The NET domain of the Arabidopsis thaliana transcription factor GTE9 poses an awkward chemical problem. Its helical face mixes acids and amides, which are comfortable in water, with a few hydrophobic side chains and a neighbouring loop. Burying those polar groups is costly unless an antibody offers suitable partners.

Target sequence: ENVVDPAKRVMTDEDRLKLGKDLESLTEFPAQLINFLRDHNSNEGGIGDDEIEIDINDLSDHALFQLRDLLDEHLREIQNKK

Starting antibody variable domains: VH: QVQLQESGPGLVKPSETLSLTCTVSGFDVSLSNWHWVRQAPGKGLEWLGVITDKGRTSYNTPFTSRLTISVDTSKNQFSLKLSSVTAADTAVYYCARDYFLVIEHWGQGTLVTVSS VL: EIVLTQSPDFQSVTPKEKVTITCRASQSVGSSLHWYQQKPDQSPKLLIKHASELESGIPSRFSGSGSGTDFTLTINSLEAEDAATYYCQQNYERPSTFGQGTKLEIK

This is the structural model for those sequences.
């Protein structure tokens, strides 16, 4: 069985849609997610206190997979707490 | 498999510029954040700075006036320049790759000695 | 700047014993605290990321815990090969910082 290499994975249109929906579902963003998005966003001013502007198309596939991993871990942690 | 290799002069004279290059193999340098970390002999690790996949840099406070980190995508390399060095800059310098805000891959390190 | 203070600075330990190393942050870093092992003349090696997540390929005798300001690295049954210096690191805010290190030696 092949080991998945992040540099070889492709983010499909369906993957992007799912990611966007999961991001929109968050009531609060953990600091790690905010810091990650700040590092990988071309627009430094797109993230504020009361609203997060994210252009999924501005992120590379590699960054999108990292974001997917973070989001999955965060969602799992929320479920495990309650 | 990602590999990082530091290269540059091992001896630099005081007041000159220390210049190092990290050659990245097995991964596109434009797709990650890249760090420089140093370690003076017998001392702990000191974070110097980072360059993001969007070209933004952030430097540790004592180095903001002397440090430049840059990327050369055509050579798949990123670099460090530290100006006006003194003996206090003698250290092993490590380049490193960031995955999701974690420094996970490190180069072998290269010793740079600042001496007359 | 967030200061990370490790304890102890130095410890001489017997194989098979449980070893605990602590890291205290001067302000909350959430779970953005990572642990590295460094053997003499080698690069640091990631052991634990995000406070408690064991890095792939690291033996299960290593574990991490904590959040906020107080973090612990545990080695449940020390092996001779674990003699090294251990560092905690926060990458919660910049500048990123490392603890001063904890050196473990084998008796």
């Amino acid at each position: 069985e092949n080991v998945v290499d992040p540099a070889k994975r492709v983010m499909t249109d369906e993957d992007r849609l799912k990611l966007g929906k999961d991001l929109e579902s968050l009531t609060e963003f953990p600091a790690q997610l905010i810091n990650f998005l700040r590092d990988h966003n071309s627009n430094e001013g797109g993230i504020g206190d009361d609203e997060i502007e994210i252009d999924i198309n501005d992120l590379s596939d590699h960054a999108l997979f990292q974001l997917r991993d973070l989001l999955d871990e965060h969602l799992r942690e929320i479920q495990n707490k309650k | 498999q990602v590999q990082l290799q530091e290269s540059g002069p091992g001896l630099v004279k005081p007041s000159e510029t220390l210049s190092l290059t990290c050659t990245v193999s097995g991964f596109d340098v434009s797709l990650s954040n890249w760090h420089w970390v140093r370690q003076a002999p017998g001392k702990g690790l000191e974070w110097l700075g980072v360059i993001t996949d969007k070209g933004r840099t952030s430097y540790n406070t004592p180095f903001t006036s002397r440090l430049t980190i840059s990327v050369d995508t055509s050579k798949n390399q990123f670099s460090l320049k530290l100006s006006s060095v003194t003996a206090a800059d003698t250290a092993v310098y490590y380049c490193a790759r960031d995955y999701f805000l974690v420094i996970e891959h490190w180069g072998q390190g290269t010793l740079v000695t600042v001496s007359s | 700047e967030i200061v990370l203070t490790q304890s102890p600075d130095f410890q001489s330990v017997t194989p098979k014993e449980k070893v605990t190393i602590t890291c205290r942050a001067s302000q909350s870093v959430g779970s953005s605290l990572h642990w590295y092992q460094q053997k003499p003349d080698q690069s640091p090696k990631l052991l634990i990321k995000h406070a408690s997540e064991l890095e792939s390929g690291i033996p299960s005798r290593f574990s991490g815990s904590g959040s906020g300001t107080d973090f612990t690295l545990t080695i449940n049954s020390l092996e001779a090969e674990d003699a090294a210096t251990y560092y905690c690191q926060q990458n919660y805010e910049r500048p990123s910082t490392f603890g001063q290190g904890t050196k473990l030696e084998i008796k």

All structures and binding effects described here are computed, and none is measured. Numbering runs sequentially along each chain, and antibody residues are marked heavy or light. Each variant is compared with the parent sequence, the best design up to that point.

What does leucine in place of light Tyr92 do?

Result: The variant ranks better and becomes the parent sequence. Both residues rest against target Ala31 and hydrogen-bond to target Asn35 through their backbone. Leucine may suit this small nonpolar spot, though the unchanged contacts do not explain the gain.

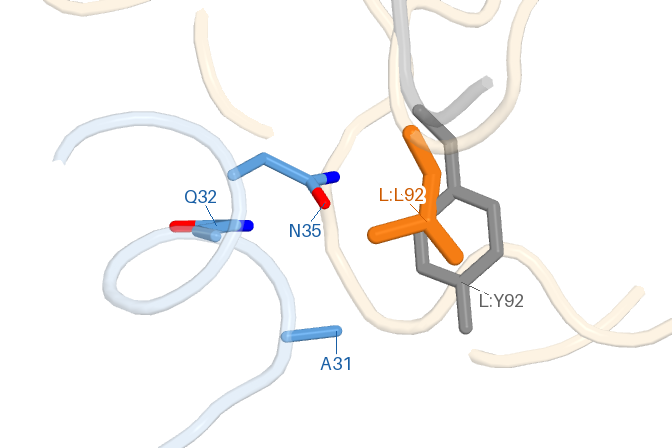
Leucine in place of light Tyr92 near target Ala31 and Asn35, with the old side chain gray, the new one orange and target residues blue. Only one of the repeated predictions is pictured each time, with dashes for its possible hydrogen bonds; the text follows the consensus of the predictions, so the two can differ.

How does asparagine fare in place of heavy Asp53?

Result: It ranks far worse. Aspartate lies against target His40 and hydrogen-bonds to it. The similarly sized amide yields no reliable model of the complex, so the cause remains unclear.

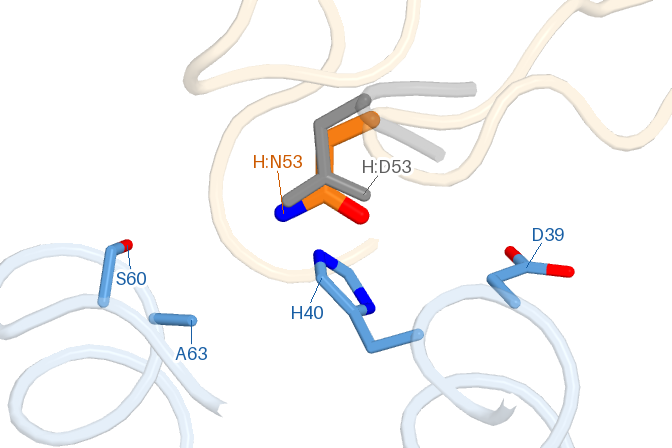
Asparagine in place of heavy Asp53, near target Asp39 and His40.

What about phenylalanine in place of heavy Leu101, with threonine in place of light Glu53?

Result: The pair comes out far behind in the prediction. The leucine sits against target Gln32 and Phe36, while the glutamate has no steady partner. The variant cannot be placed with confidence. A ring might crowd the leucine's spot, but neither swap is isolated.

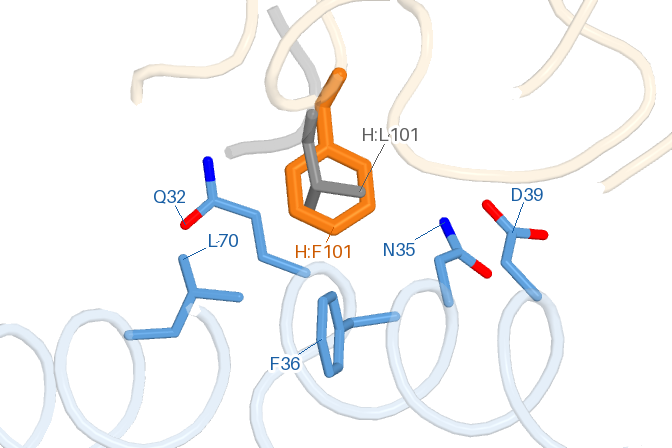
Phenylalanine in place of heavy Leu101, near target Gln32 and Phe36.

What happens with glycine in place of heavy Lys54 and tyrosine in place of heavy Arg56?

Result: This variant ranks far worse. In the parent sequence, both basic residues contact the target loop around Asn41, and they form salt bridges with target Asp58 and Glu44, respectively. Losing those interactions may be why no dependable binding arrangement emerges.

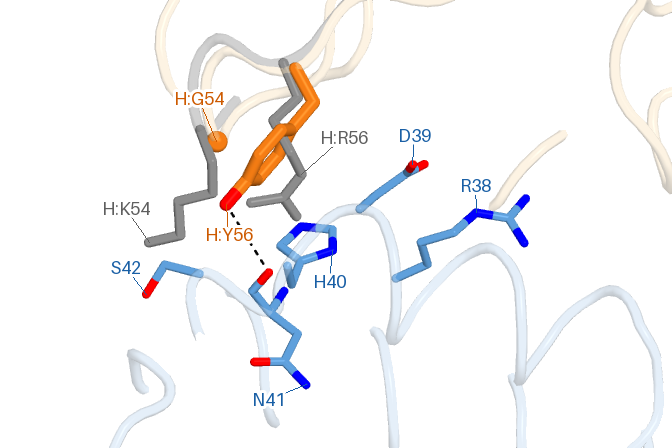
Glycine and tyrosine in place of heavy Lys54 and Arg56, near target Arg38 to Ser42, with the old binder laid onto the new pose.

How do alanine in place of light Ser32 and serine in place of light Asn91 compare?

Result: They come out ahead, and both are carried forward. Light position 32 trades a hydrogen bond to target Gln32 for packing against it, while light position 91 has no steady target contact before or after. Heavy Lys54 also gains contacts with target Ser42 and the His40 backbone. Either swap could be responsible.

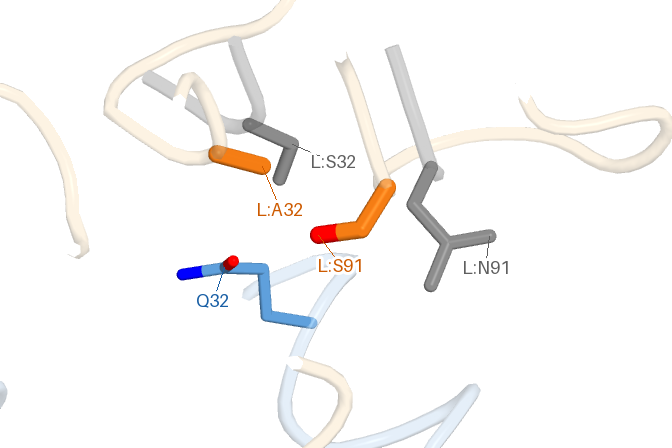
Alanine and serine in place of light Ser32 and Asn91, with target Gln32.

What follows from serine in place of heavy Arg56 and phenylalanine in place of heavy Leu101?

Result: The design ranks far worse. Serine is probably too short to reproduce arginine's bonds to the target backbone and Glu44, and phenylalanine again replaces the leucine beside target Phe36. The modelled complex is too uncertain to show new contacts.

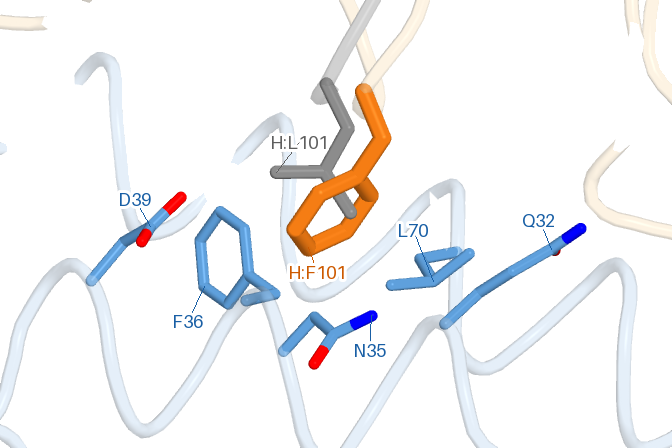
Phenylalanine in place of heavy Leu101, near target Phe36 and Leu70.

What about tyrosine in place of heavy Asp53, with alanine in place of heavy Phe100?

Result: The ranking is about level, so the parent sequence stays. Tyrosine loses the hydrogen bond to target His40 but lies against His40 and Phe36 and bonds to Gln66. Alanine keeps the backbone bond to target Gln66 and loses contact with Asp69. Gains and losses may cancel.

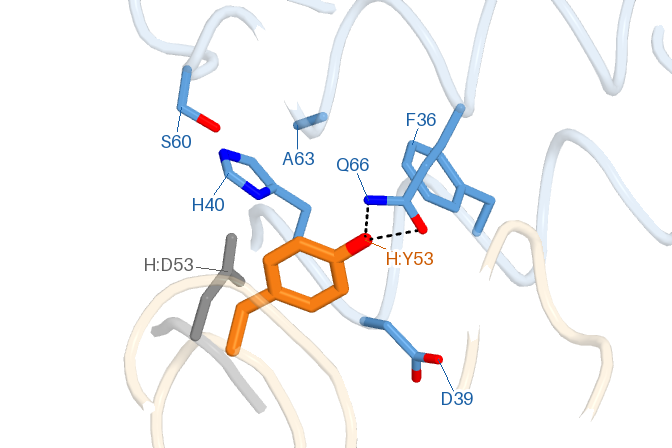
Tyrosine in place of heavy Asp53, near target Phe36, His40 and Gln66.

How does lysine fare in place of heavy Arg56?

Result: It ranks about the same and is not kept. Lysine retains the salt bridge to target Glu44 and bonds to the target backbone at Arg38 and Asn41, though not Ser42. Either long, positive side chain seems to serve.

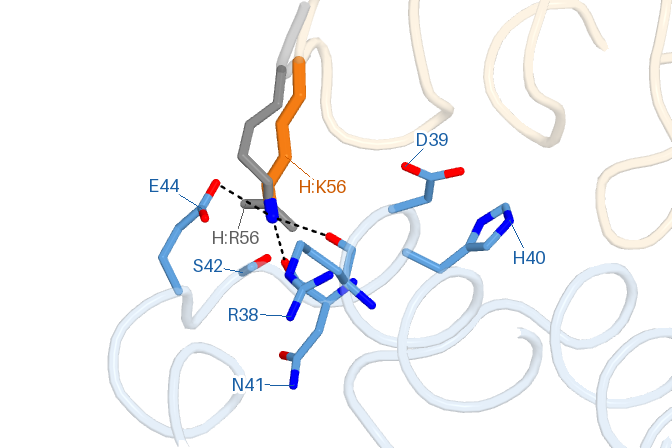
Lysine in place of heavy Arg56, near target Arg38, Asn41 and Glu44.

What is the effect of tyrosine in place of light Glu53?

Result: The prediction is roughly a tie, and the parent sequence stands. Glutamate sits near target Glu73, another negative charge, whereas tyrosine packs against it. Any relief from repulsion may be offset elsewhere, as heavy Phe100 loses contact with target Asp69.

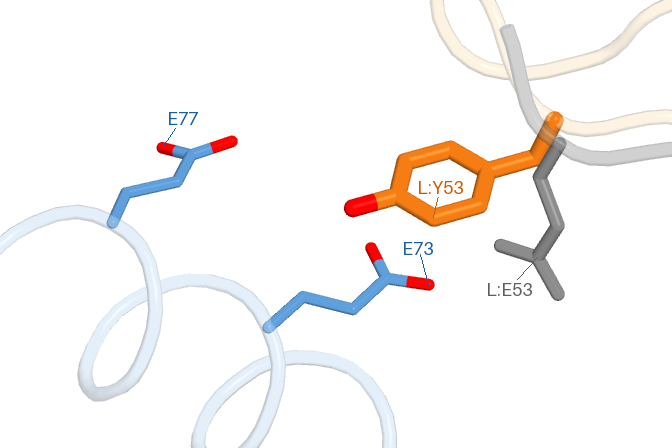
Tyrosine in place of light Glu53, near target Glu73 and Glu77.

What does glycine in place of heavy Lys54 do alongside lysine in place of heavy Arg56?

Result: The combination falls far behind in the prediction, with no trustworthy pose. Since the lysine swap alone is tolerated, suspicion falls on glycine, at least in this pairing. It removes a side chain that bonds to the target backbone at His40 and Asp58, and it may loosen the antibody loop.

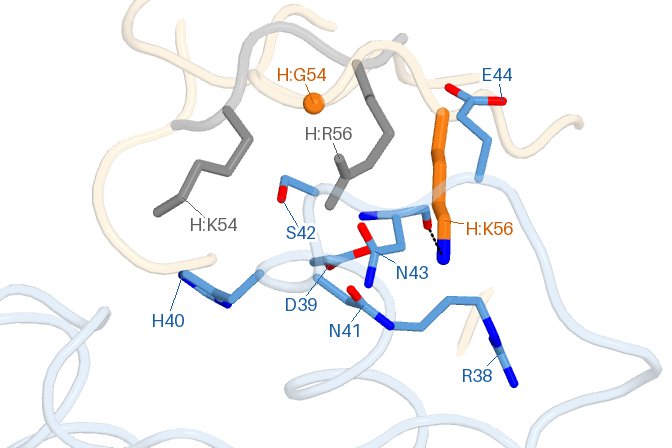
Glycine and lysine in place of heavy Lys54 and Arg56, near target Arg38 to Glu44.

How do valine in place of heavy Tyr99 and threonine in place of heavy Phe100 fare?

Result: They rank about level and are not kept. Both still touch target Gln66, and the backbone bond to it survives, but their contacts with target His62, Asp69 and Leu70 disappear. Heavy Leu31 and light His50 pick up His62 and Leu70, respectively, so the two rings appear dispensable.

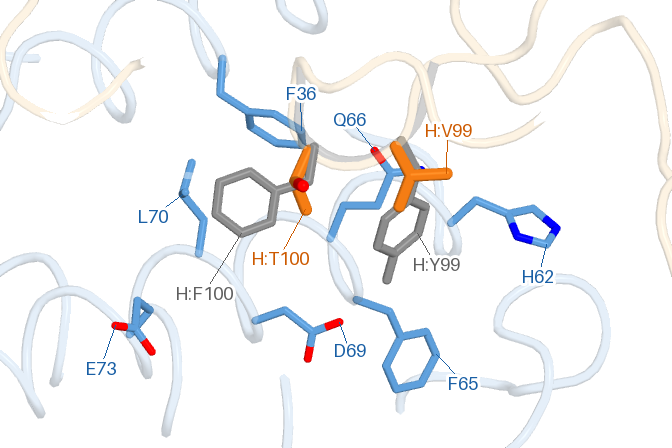
Valine and threonine in place of heavy Tyr99 and Phe100, near target His62, Gln66 and Asp69.

What about glutamine in place of light Leu92?

Result: It ranks worse. The backbone bond to target Asn35 remains, but packing against Ala31 is lost, and heavy Arg56 loses its salt bridge to target Glu44. An amide is probably a poorer neighbour for alanine's methyl group.

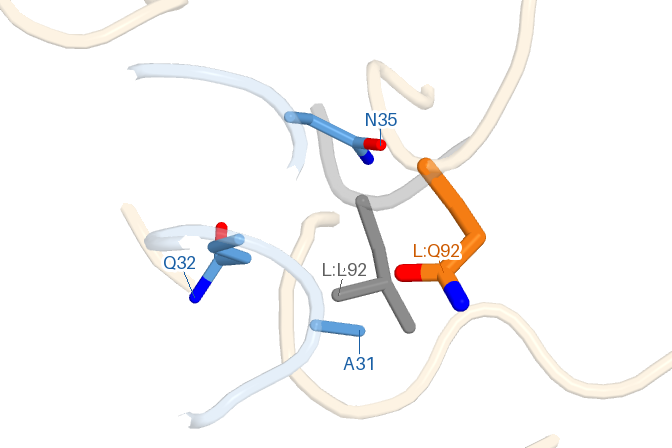
Glutamine in place of light Leu92, near target Ala31 and Asn35.

What happens with histidine in place of heavy Lys54 and glutamine in place of heavy Arg56?

Result: This pair comes out far behind, and its placement is uncertain. Both replacements can donate hydrogen bonds, but they may lack the reach and charge that the originals bring to the target loop and Glu44.

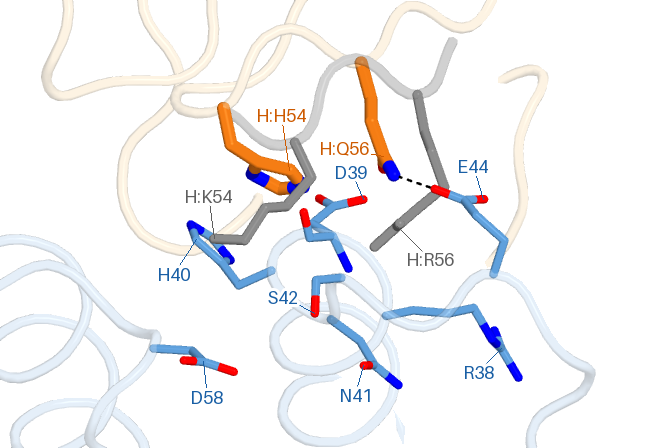
Histidine and glutamine in place of heavy Lys54 and Arg56, near target Asn41, Glu44 and Asp58.

How does glutamate in place of heavy Asp53 combine with glycine in place of heavy Lys54?

Result: The variant ranks worse. Glutamate hydrogen-bonds to target His40 and Ser60, and both new residues make backbone-to-backbone bonds with target Asp39. That apparently does not repay the loss of lysine's loop contacts, the heavy Arg56 salt bridge and the packing of light Leu92.

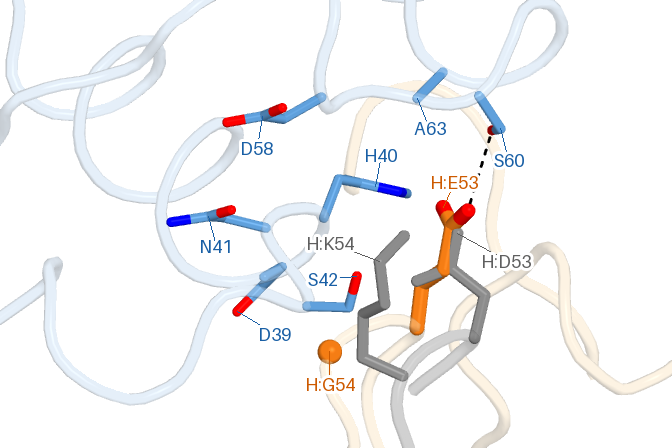
Glutamate and glycine in place of heavy Asp53 and Lys54, near target Asp39, His40 and Ser60.

What follows from histidine in place of heavy Leu31 and arginine in place of heavy Thr52?

Result: The prediction puts it far behind, without a reliable complex. Leucine only grazes target Ser60 and His62, while threonine fits against target Asp39 and bonds to its backbone. Arginine may be too large there despite its complementary charge, though neither swap is tested alone.

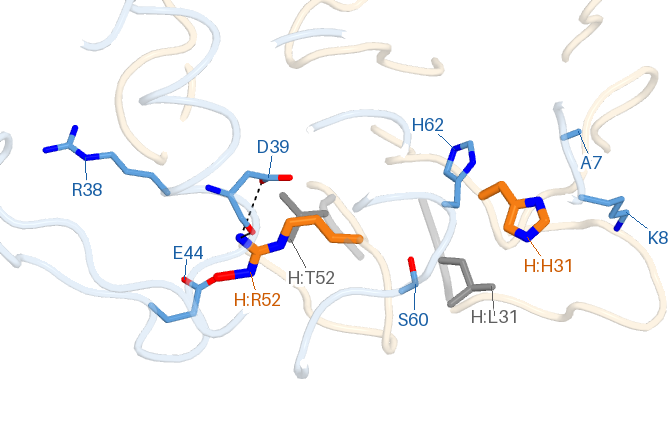
Histidine and arginine in place of heavy Leu31 and Thr52, near target Asp39, Ser60 and His62.

What about alanine in place of heavy Phe100, with threonine in place of light Glu53?

Result: The pair ranks far better, and both enter the parent sequence. Alanine gives up target Asp69 and Leu70 but keeps its packing and backbone bond with Gln66. Threonine replaces a like charge near target Glu73 with a hydrogen bond and packing, and light Ser31 gains a bond to target Glu77. A better match to these acids plausibly helps, but the credit cannot be divided between the swaps.

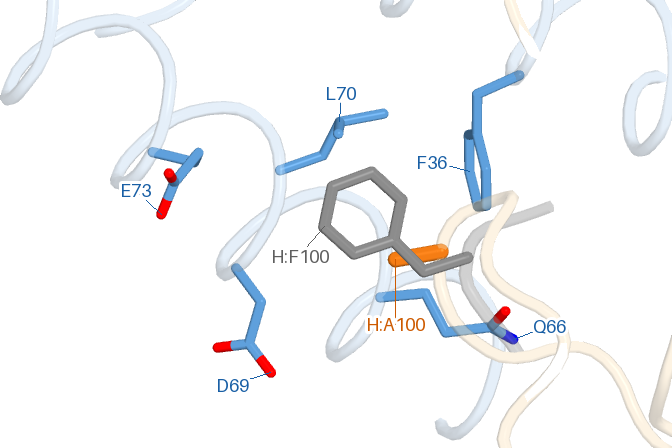
Alanine in place of heavy Phe100, near target Gln66, Asp69 and Leu70.

How does tyrosine fare in place of heavy Ala100?

Result: It comes out behind. Tyrosine keeps the backbone bond to target Gln66, touches Phe36, Asp69 and Leu70, and bonds to Glu73. However, light Thr53 and Ser31 lose their bonds to target Glu73 and Glu77, and light Leu92 leaves target Ala31. The ring may gain its contacts at the light chain's expense.

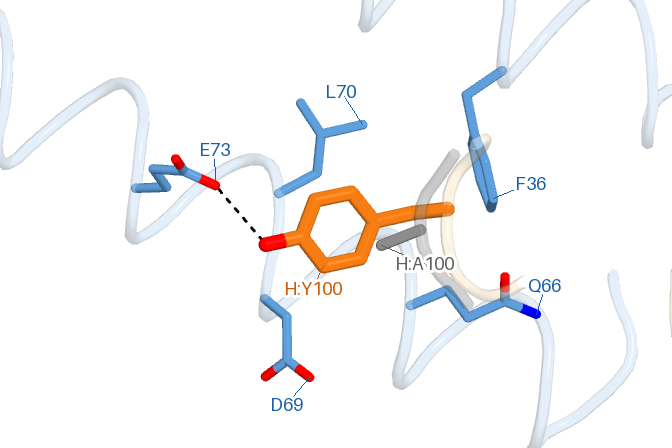
Tyrosine in place of heavy Ala100, near target Phe36, Leu70 and Glu73.

The best design overall carries heavy Ala100 with light Ala32, Thr53, Ser91 and Leu92. It ranks far better than the start, and its interface is confidently predicted.

Final sequences: VH: QVQLQESGPGLVKPSETLSLTCTVSGFDVSLSNWHWVRQAPGKGLEWLGVITDKGRTSYNTPFTSRLTISVDTSKNQFSLKLSSVTAADTAVYYCARDYALVIEHWGQGTLVTVSS VL: EIVLTQSPDFQSVTPKEKVTITCRASQSVGSALHWYQQKPDQSPKLLIKHASTLESGIPSRFSGSGSGTDFTLTINSLEAEDAATYYCQQSLERPSTFGQGTKLEIK

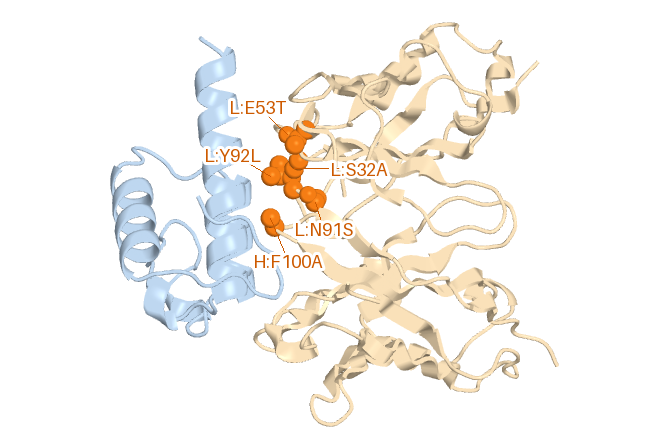
The final complex, with the target pale blue, the antibody pale orange and side chains that differ from the start as orange spheres.

Around target Asp39 to Glu44, the predictions favor compact heavy Thr52, heavy Asp53 facing His40, and long, positive side chains at heavy 54 and 56. Along the helices, they favor leucine at heavy 101 against target Phe36 and at light 92 against target Ala31, with light Ala32 beside target Gln32. Heavy 100 bonds to target Gln66 through its backbone, and does best as alanine paired with a small, neutral hydrogen-bond donor at light 53, facing target Glu73.

The predictions disfavor asparagine at heavy 53, glutamine at light 92 and tyrosine at heavy 100. Every variant that removes heavy Lys54, neutralizes heavy 56, or enlarges heavy 52 or 101 also falls behind, although those changes appear only in paired swaps.